A glutamate set among hydrophobic side chains marks this site on the rRNA maturation RNase YbeY from Candidatus Giovannonibacteria. It lies on a sheet of strands, beside a short helix. All structures and outcomes described here are model predictions, and none comes from an experiment.

Target sequence: MLSIVKISKAKIPRFPYHAMMEKVLGGKYDLEVIFATPAMIKKIYRKNTNVLSFNLSGAQGQIFLEPNLIKKEAPLYNRSFRDHLWALYVHGLLHLQGFTHSRGMEIMEKKLCRGI

Starting minibinder, 93 residues: SNISEEELIKKAKKLMRRARKKAEKAFKKNPNLSEEEAKKIVKEIGGEVIKELKSLNLSEDKKRIAFIQMTQAVRGFPRPFKKYMLIFFIDNF

Computed backbone of the complex, before any changes:
């Protein structure tokens, strides 16, 4: 199940969020995605950041995405806002799956982001 | 406050369970409640949670721990209240 909560006022790009969550985490996973403000992220992490993931119970998790920072950072990665947000969503999913920052994770991110 | 992190997490979970039950009761009585009715209920229910947690005089690190627990617990709330609970906690805690 996928639940989306939009705290941020930014326009959120349309993507197959649910289908990608099912592909990475499976159909029994319960994911909440929160499009957060900088204020919300700072209360959780002390600093603003583009993405945070919390695995709550092995089959339940949260992903926080901060769209304003994602938009600001996108040129640094030679990406549009749309593409950078999608890459960070996939990155958050892979962290919940159990990937760490590694070459294997980077390869999987590129594979999953291809064709979007 | 001298409350341990473990005791704080337990207290935050208990407060949010109580708030969720009140939200569920309100939703059951009026499944078609307006946005303004939802915000009013959130202010009352979320205010009780914040009042209890503020009475503990938490350090900034412990406020962060409590806030994380609160955002996780909002997952179980009826859909009309989720966004407004998060906004209310952001603005007031």

The binder meets the target with its third and fourth helices. Its Lys82 pairs with the glutamate, target Glu32, and its Asp61 with target Arg46, while its nonpolar side chains cover target Ile7, Met40 and Ile44. The starting design is the first lead, and every substitution is made in the binder.

The mutant R64Y with I87Y is predicted to bind far more weakly. Binder Arg64, on helix 3, lies against target Lys43, Ile44 and Arg46, and binder Ile87, on helix 4, against target Ile7. Either tyrosine might be too bulky, but the mutant cannot be placed reliably, so the cause stays open.

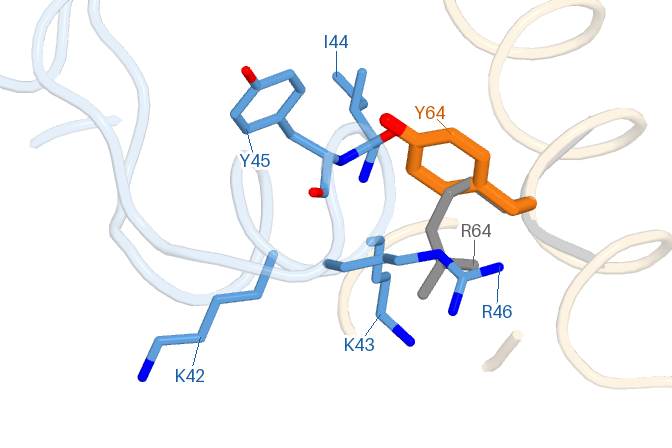
R64Y overlaid on the earlier design's pose, with the old side chain gray, the new one orange and target residues, including Lys43, Ile44 and Arg46, blue. These views use one predicted model apiece and draw its polar contacts as dashes; the description keeps to bonds found in a majority of the models.

R75A leaves predicted binding essentially unchanged. The helix 3 arginine forms a salt bridge with target Asp30 and rests on Glu32, Leu56 and Gln62, whereas alanine only grazes the surface. The bridge seems to add little, and the current lead stays.

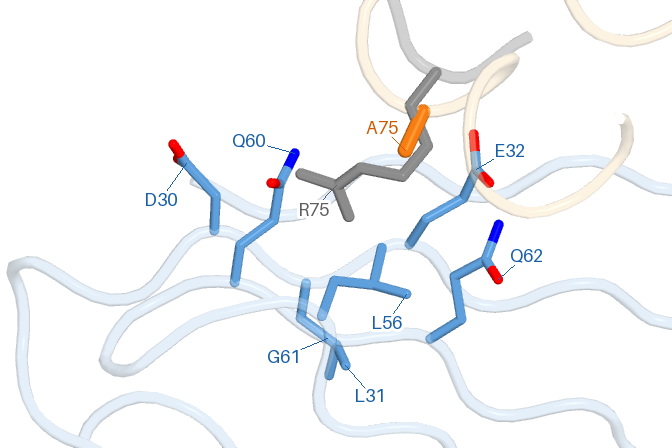
R75A beside target Asp30, Glu32, Leu56 and Gln62.

I90L is computed to be favorable and becomes the current lead. This helix 4 position still contacts target Met40, and its backbone now hydrogen-bonds to target Lys43. Binder Leu86 also reaches target Ile34. Leucine branches farther from the backbone than isoleucine, which may let the helix settle better.

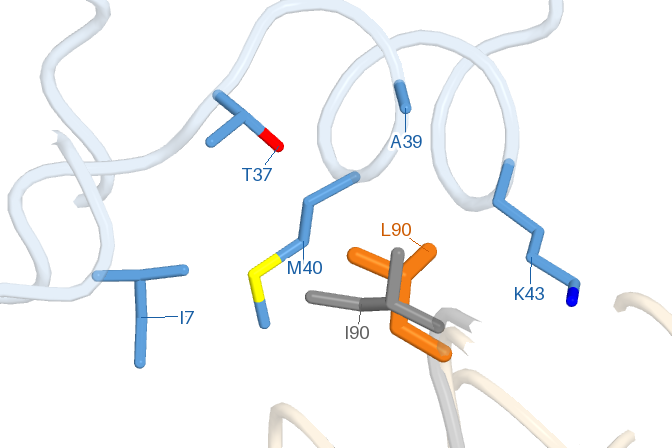
I90L near target Met40 and Lys43.

L90H, at the same position, gives a much poorer predicted binder. No dependable bound arrangement emerges, but a polar ring is plausibly a bad replacement for leucine against the greasy side chain of target Met40.

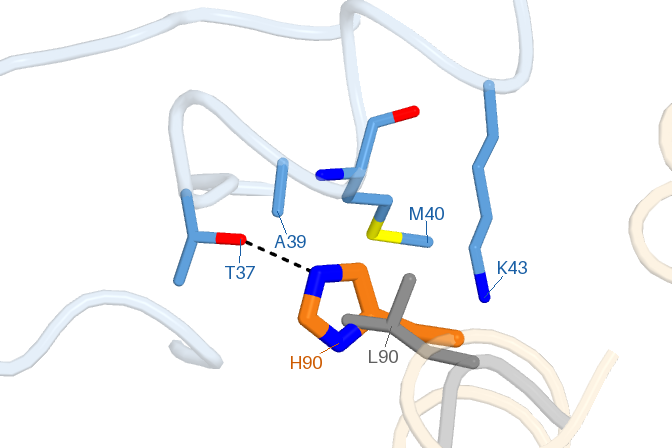
L90H with target Thr37, Ala39, Met40 and Lys43.

With K83Y, predicted binding is sharply reduced. In the current lead, this helix 4 lysine lies along target Val5 and Ile7. A rigid ring may not fit where a flexible chain does, though the mutant's placement is too uncertain to tell.

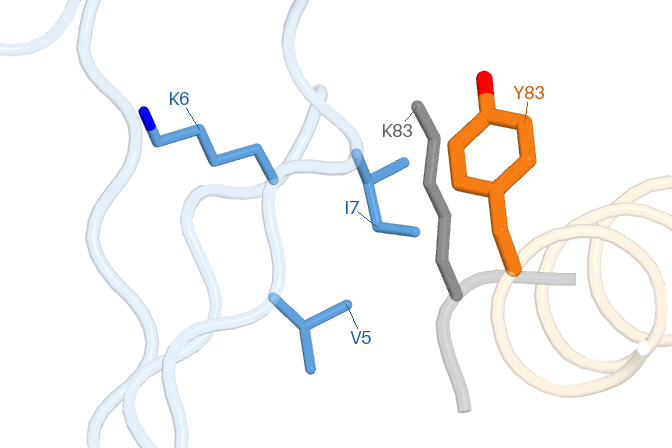
K83Y next to target Val5, Lys6 and Ile7.

The pair R75A and R79Q is predicted to bind more tightly, and both substitutions are carried forward. Binder Ala75 gives up the bridge to target Asp30 and touches target Gln62. On helix 4, Gln79 keeps arginine's hydrogen bond to target Ser3 and adds one to the backbone of target Ile4. R75A alone was neutral in the starting design, which points toward position 79 or the combination, but R79Q is never tested alone.

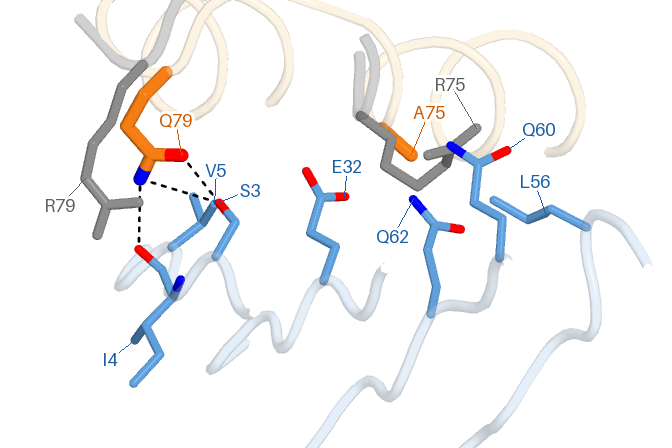
R75A and R79Q with target Ser3, Ile4, Glu32 and Gln62.

Combining V74L with Q79K is computed to be strongly unfavorable. Binder Val74, on helix 3, only brushes target Glu32, and neither new side chain holds a lasting contact, so glutamine's bonds to target Ser3 and Ile4 disappear. Crowding at 74 or the return of positive charge at 79 could be responsible.

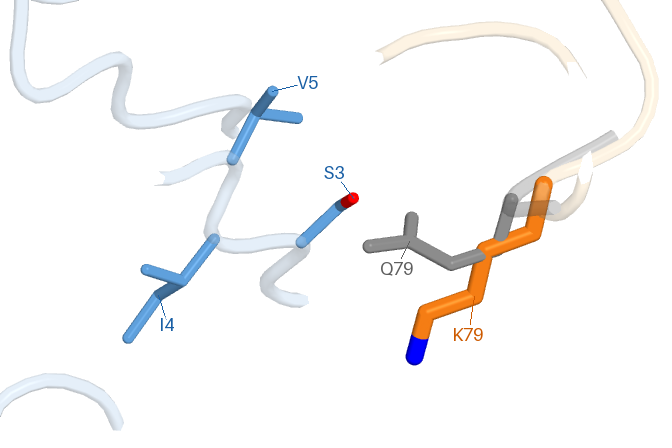
Q79K beside target Ser3, Ile4 and Val5.

The mutant carrying I68L and F93Y is a poorer predicted binder. On helix 3, residue 68 shifts from target Ile44 to Phe54, and binder Arg64 loses a hydrogen bond to the Ile44 backbone. The binder's last residue, 93, skims target Lys43 with either ring. The shift at 68 is the more visible change, but the two substitutions cannot be separated.

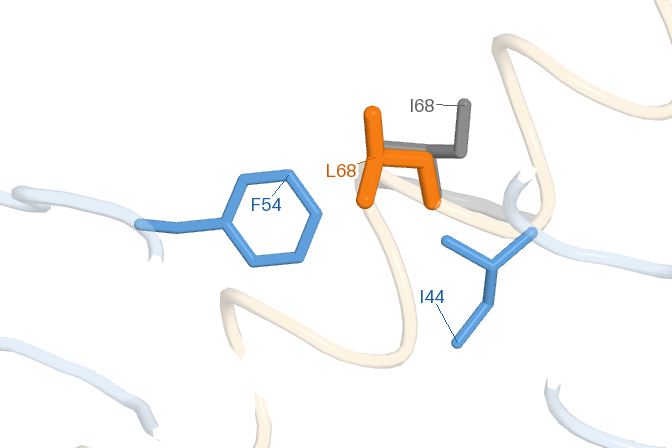
I68L with target Ile44 and Phe54.

Q72S together with F93L reduces predicted binding. Serine on helix 3 keeps glutamine's contact with target Leu56, and binder Leu93 gains a backbone hydrogen bond to target Lys43. The cost may lie elsewhere, since binder Lys82 loses its bridge to target Glu32 and binder Gln79 its bond to target Ser3.

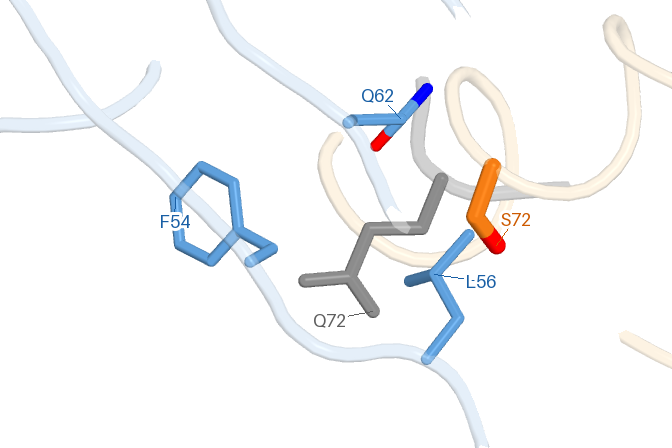
Q72S near target Phe54, Leu56 and Gln62.

After T71I, predicted binding is about the same, and the substitution is not kept. This helix 3 position retains its backbone hydrogen bond to target Gln62 and now reaches target Phe64. Binder Lys82 loses its bond to target Ser3, perhaps offsetting the added nonpolar contact.

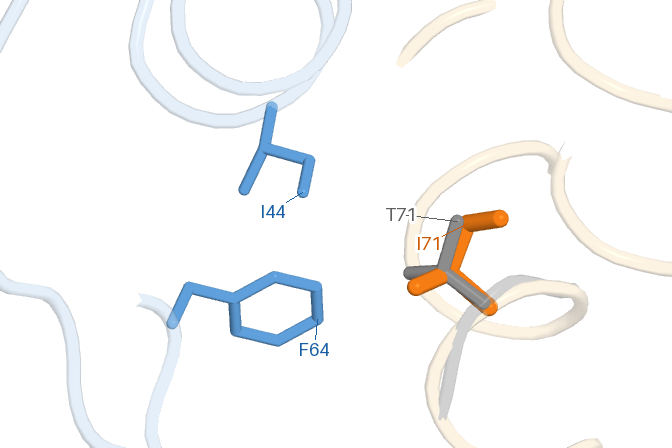
T71I with target Ile44 and Phe64.

I68W is predicted to bind much more weakly. Tryptophan spans target Ile44 and Phe54, where isoleucine meets only Ile44. However, binder Arg64 loses its bond to the Ile44 backbone and binder Ala75 leaves target Gln62, suggesting that the large ring displaces helix 3.

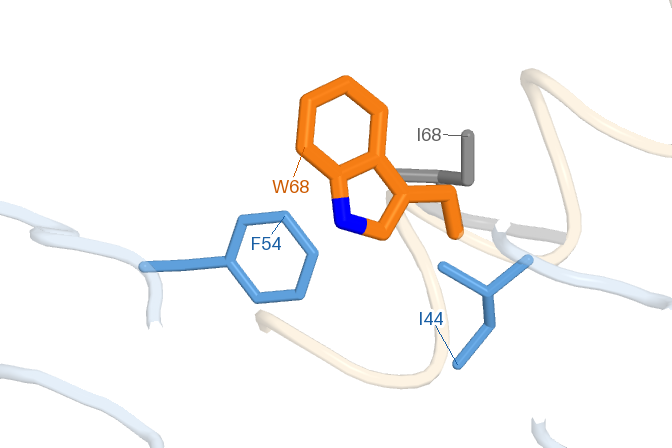
I68W beside target Ile44 and Phe54.

L86Y improves predicted binding and joins the current lead. Leucine at this helix 4 position touches target Ile7 and Ile34. Tyrosine keeps both, extends to target Val5, Glu32 and Met40, and hydrogen-bonds to Glu32 and Gln62. It appears to suit the mixed chemistry here, offering a ring to the hydrophobic residues and a hydroxyl to the polar ones among them.

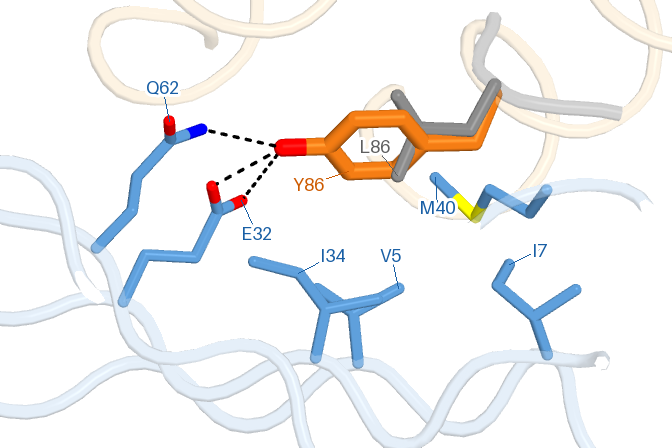
L86Y among target Val5, Ile7, Glu32, Ile34, Met40 and Gln62.

R64Q is computed to be roughly neutral, so arginine stays. Glutamine removes a close approach of like charges with target Arg46, and hydrogen-bonds to that residue and to the backbone of target Ile44. These contacts look more comfortable and do not explain the lack of gain.

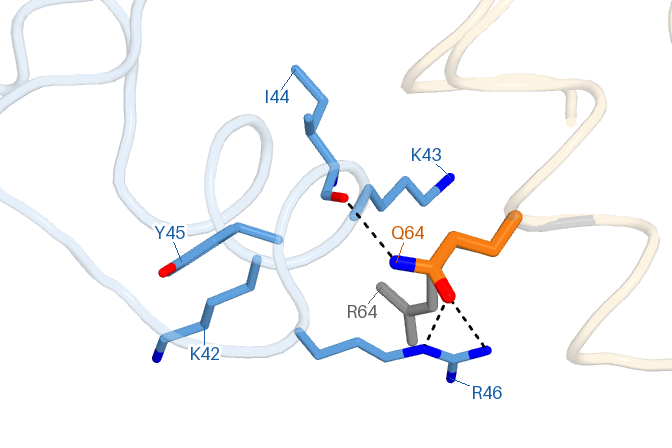
R64Q near target Lys43, Ile44 and Arg46.

D61S plus K82F yields a far poorer predicted binder. Serine on helix 3 loses aspartate's salt bridge to target Arg46. Phenylalanine on helix 4 lies against target Ser3, Val5 and Glu32, but cannot replace lysine's bridge to Glu32 or its bond to Ser3. Lost charge pairing is a likely cause, with each substitution's share unknown.

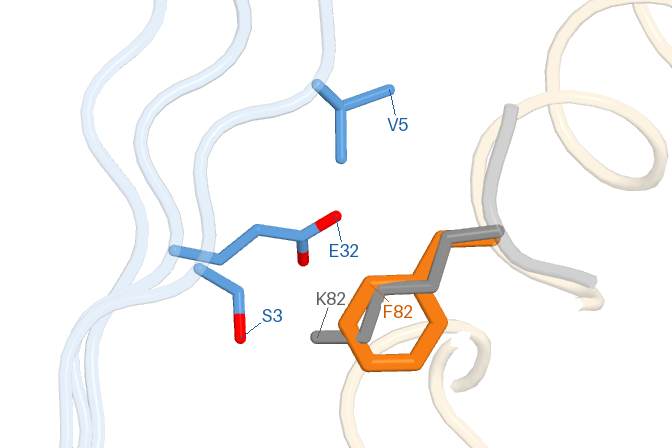
K82F with target Ser3, Val5 and Glu32.

T71V with I87L is a better predicted binder and becomes the current lead. Binder Val71 keeps the backbone bond to target Gln62 and adds contact with target Phe64, while binder Gln72 reaches target Phe54. Binder Leu87 rests on target Ile7, which isoleucine scarcely reaches in the preceding lead. T71I made similar contacts without benefit, so the gain could reflect valine's smaller size, the leucine, or both.

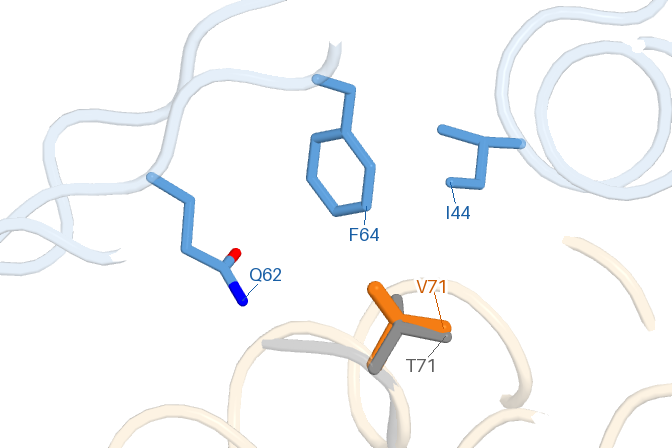
T71V beside target Ile44, Gln62 and Phe64.

Q79F makes no clear difference to predicted binding, and glutamine is retained. The ring leans on target Ser3 and gives up the hydrogen bonds to Ser3 and Ile4. Those bonds thus seem replaceable, and lacking a positive charge may matter more at this position.

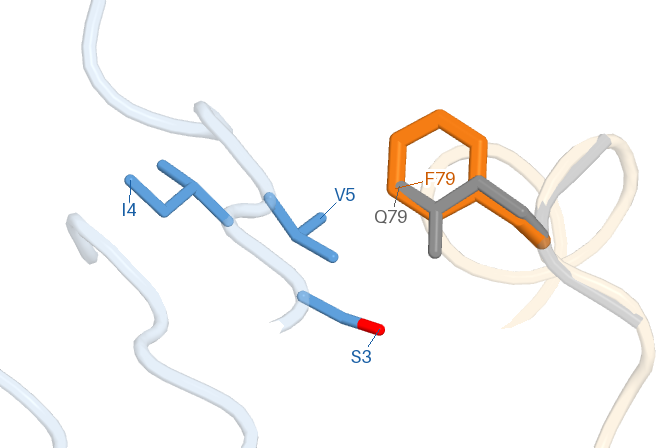
Q79F next to target Ser3, Ile4 and Val5.

The best design overall carries T71V, R75A, R79Q, L86Y, I87L and I90L. It is predicted to bind far more tightly than the starting design, and its interface is modelled with confidence.

Final sequence: SNISEEELIKKAKKLMRRARKKAEKAFKKNPNLSEEEAKKIVKEIGGEVIKELKSLNLSEDKKRIAFIQMVQAVAGFPQPFKKYMYLFFLDNF

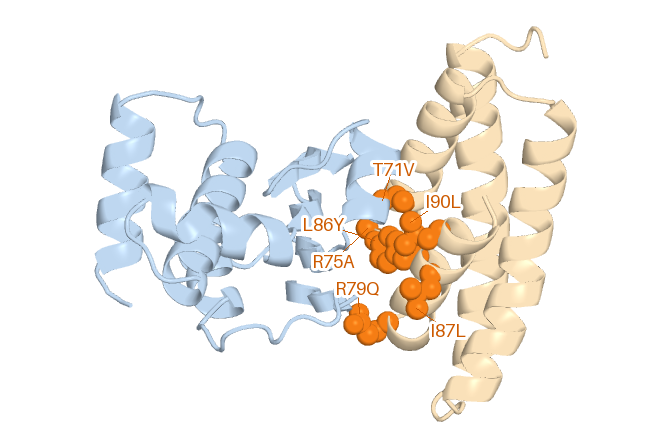
The whole final complex, with the target pale blue, the binder pale orange and side chains that differ from the start as orange spheres.

Against this target, the predictions favor close nonpolar packing with polar partners for Glu32. The clearest preferences are on binder helix 4: tyrosine at 86, covering the sheet while bonding to target Glu32 and Gln62, and leucine at 90 against target Met40. On helix 3, isoleucine at 68 is the best option tried against target Ile44. Paired substitutions lend less direct support to binder Val71 by target Phe64, binder Leu87 by target Ile7, and alanine at 75 with an uncharged residue at 79. They also suggest keeping binder Asp61 and Lys82 opposite target Arg46 and Glu32.

The predictions disfavor tryptophan at binder position 68, tyrosine at 83, histidine at 90, and tyrosines at 64 and 87 together. An aromatic ring appears to pay off where both its shape and its polar group find partners, and extra contact alone does not ensure tighter predicted binding.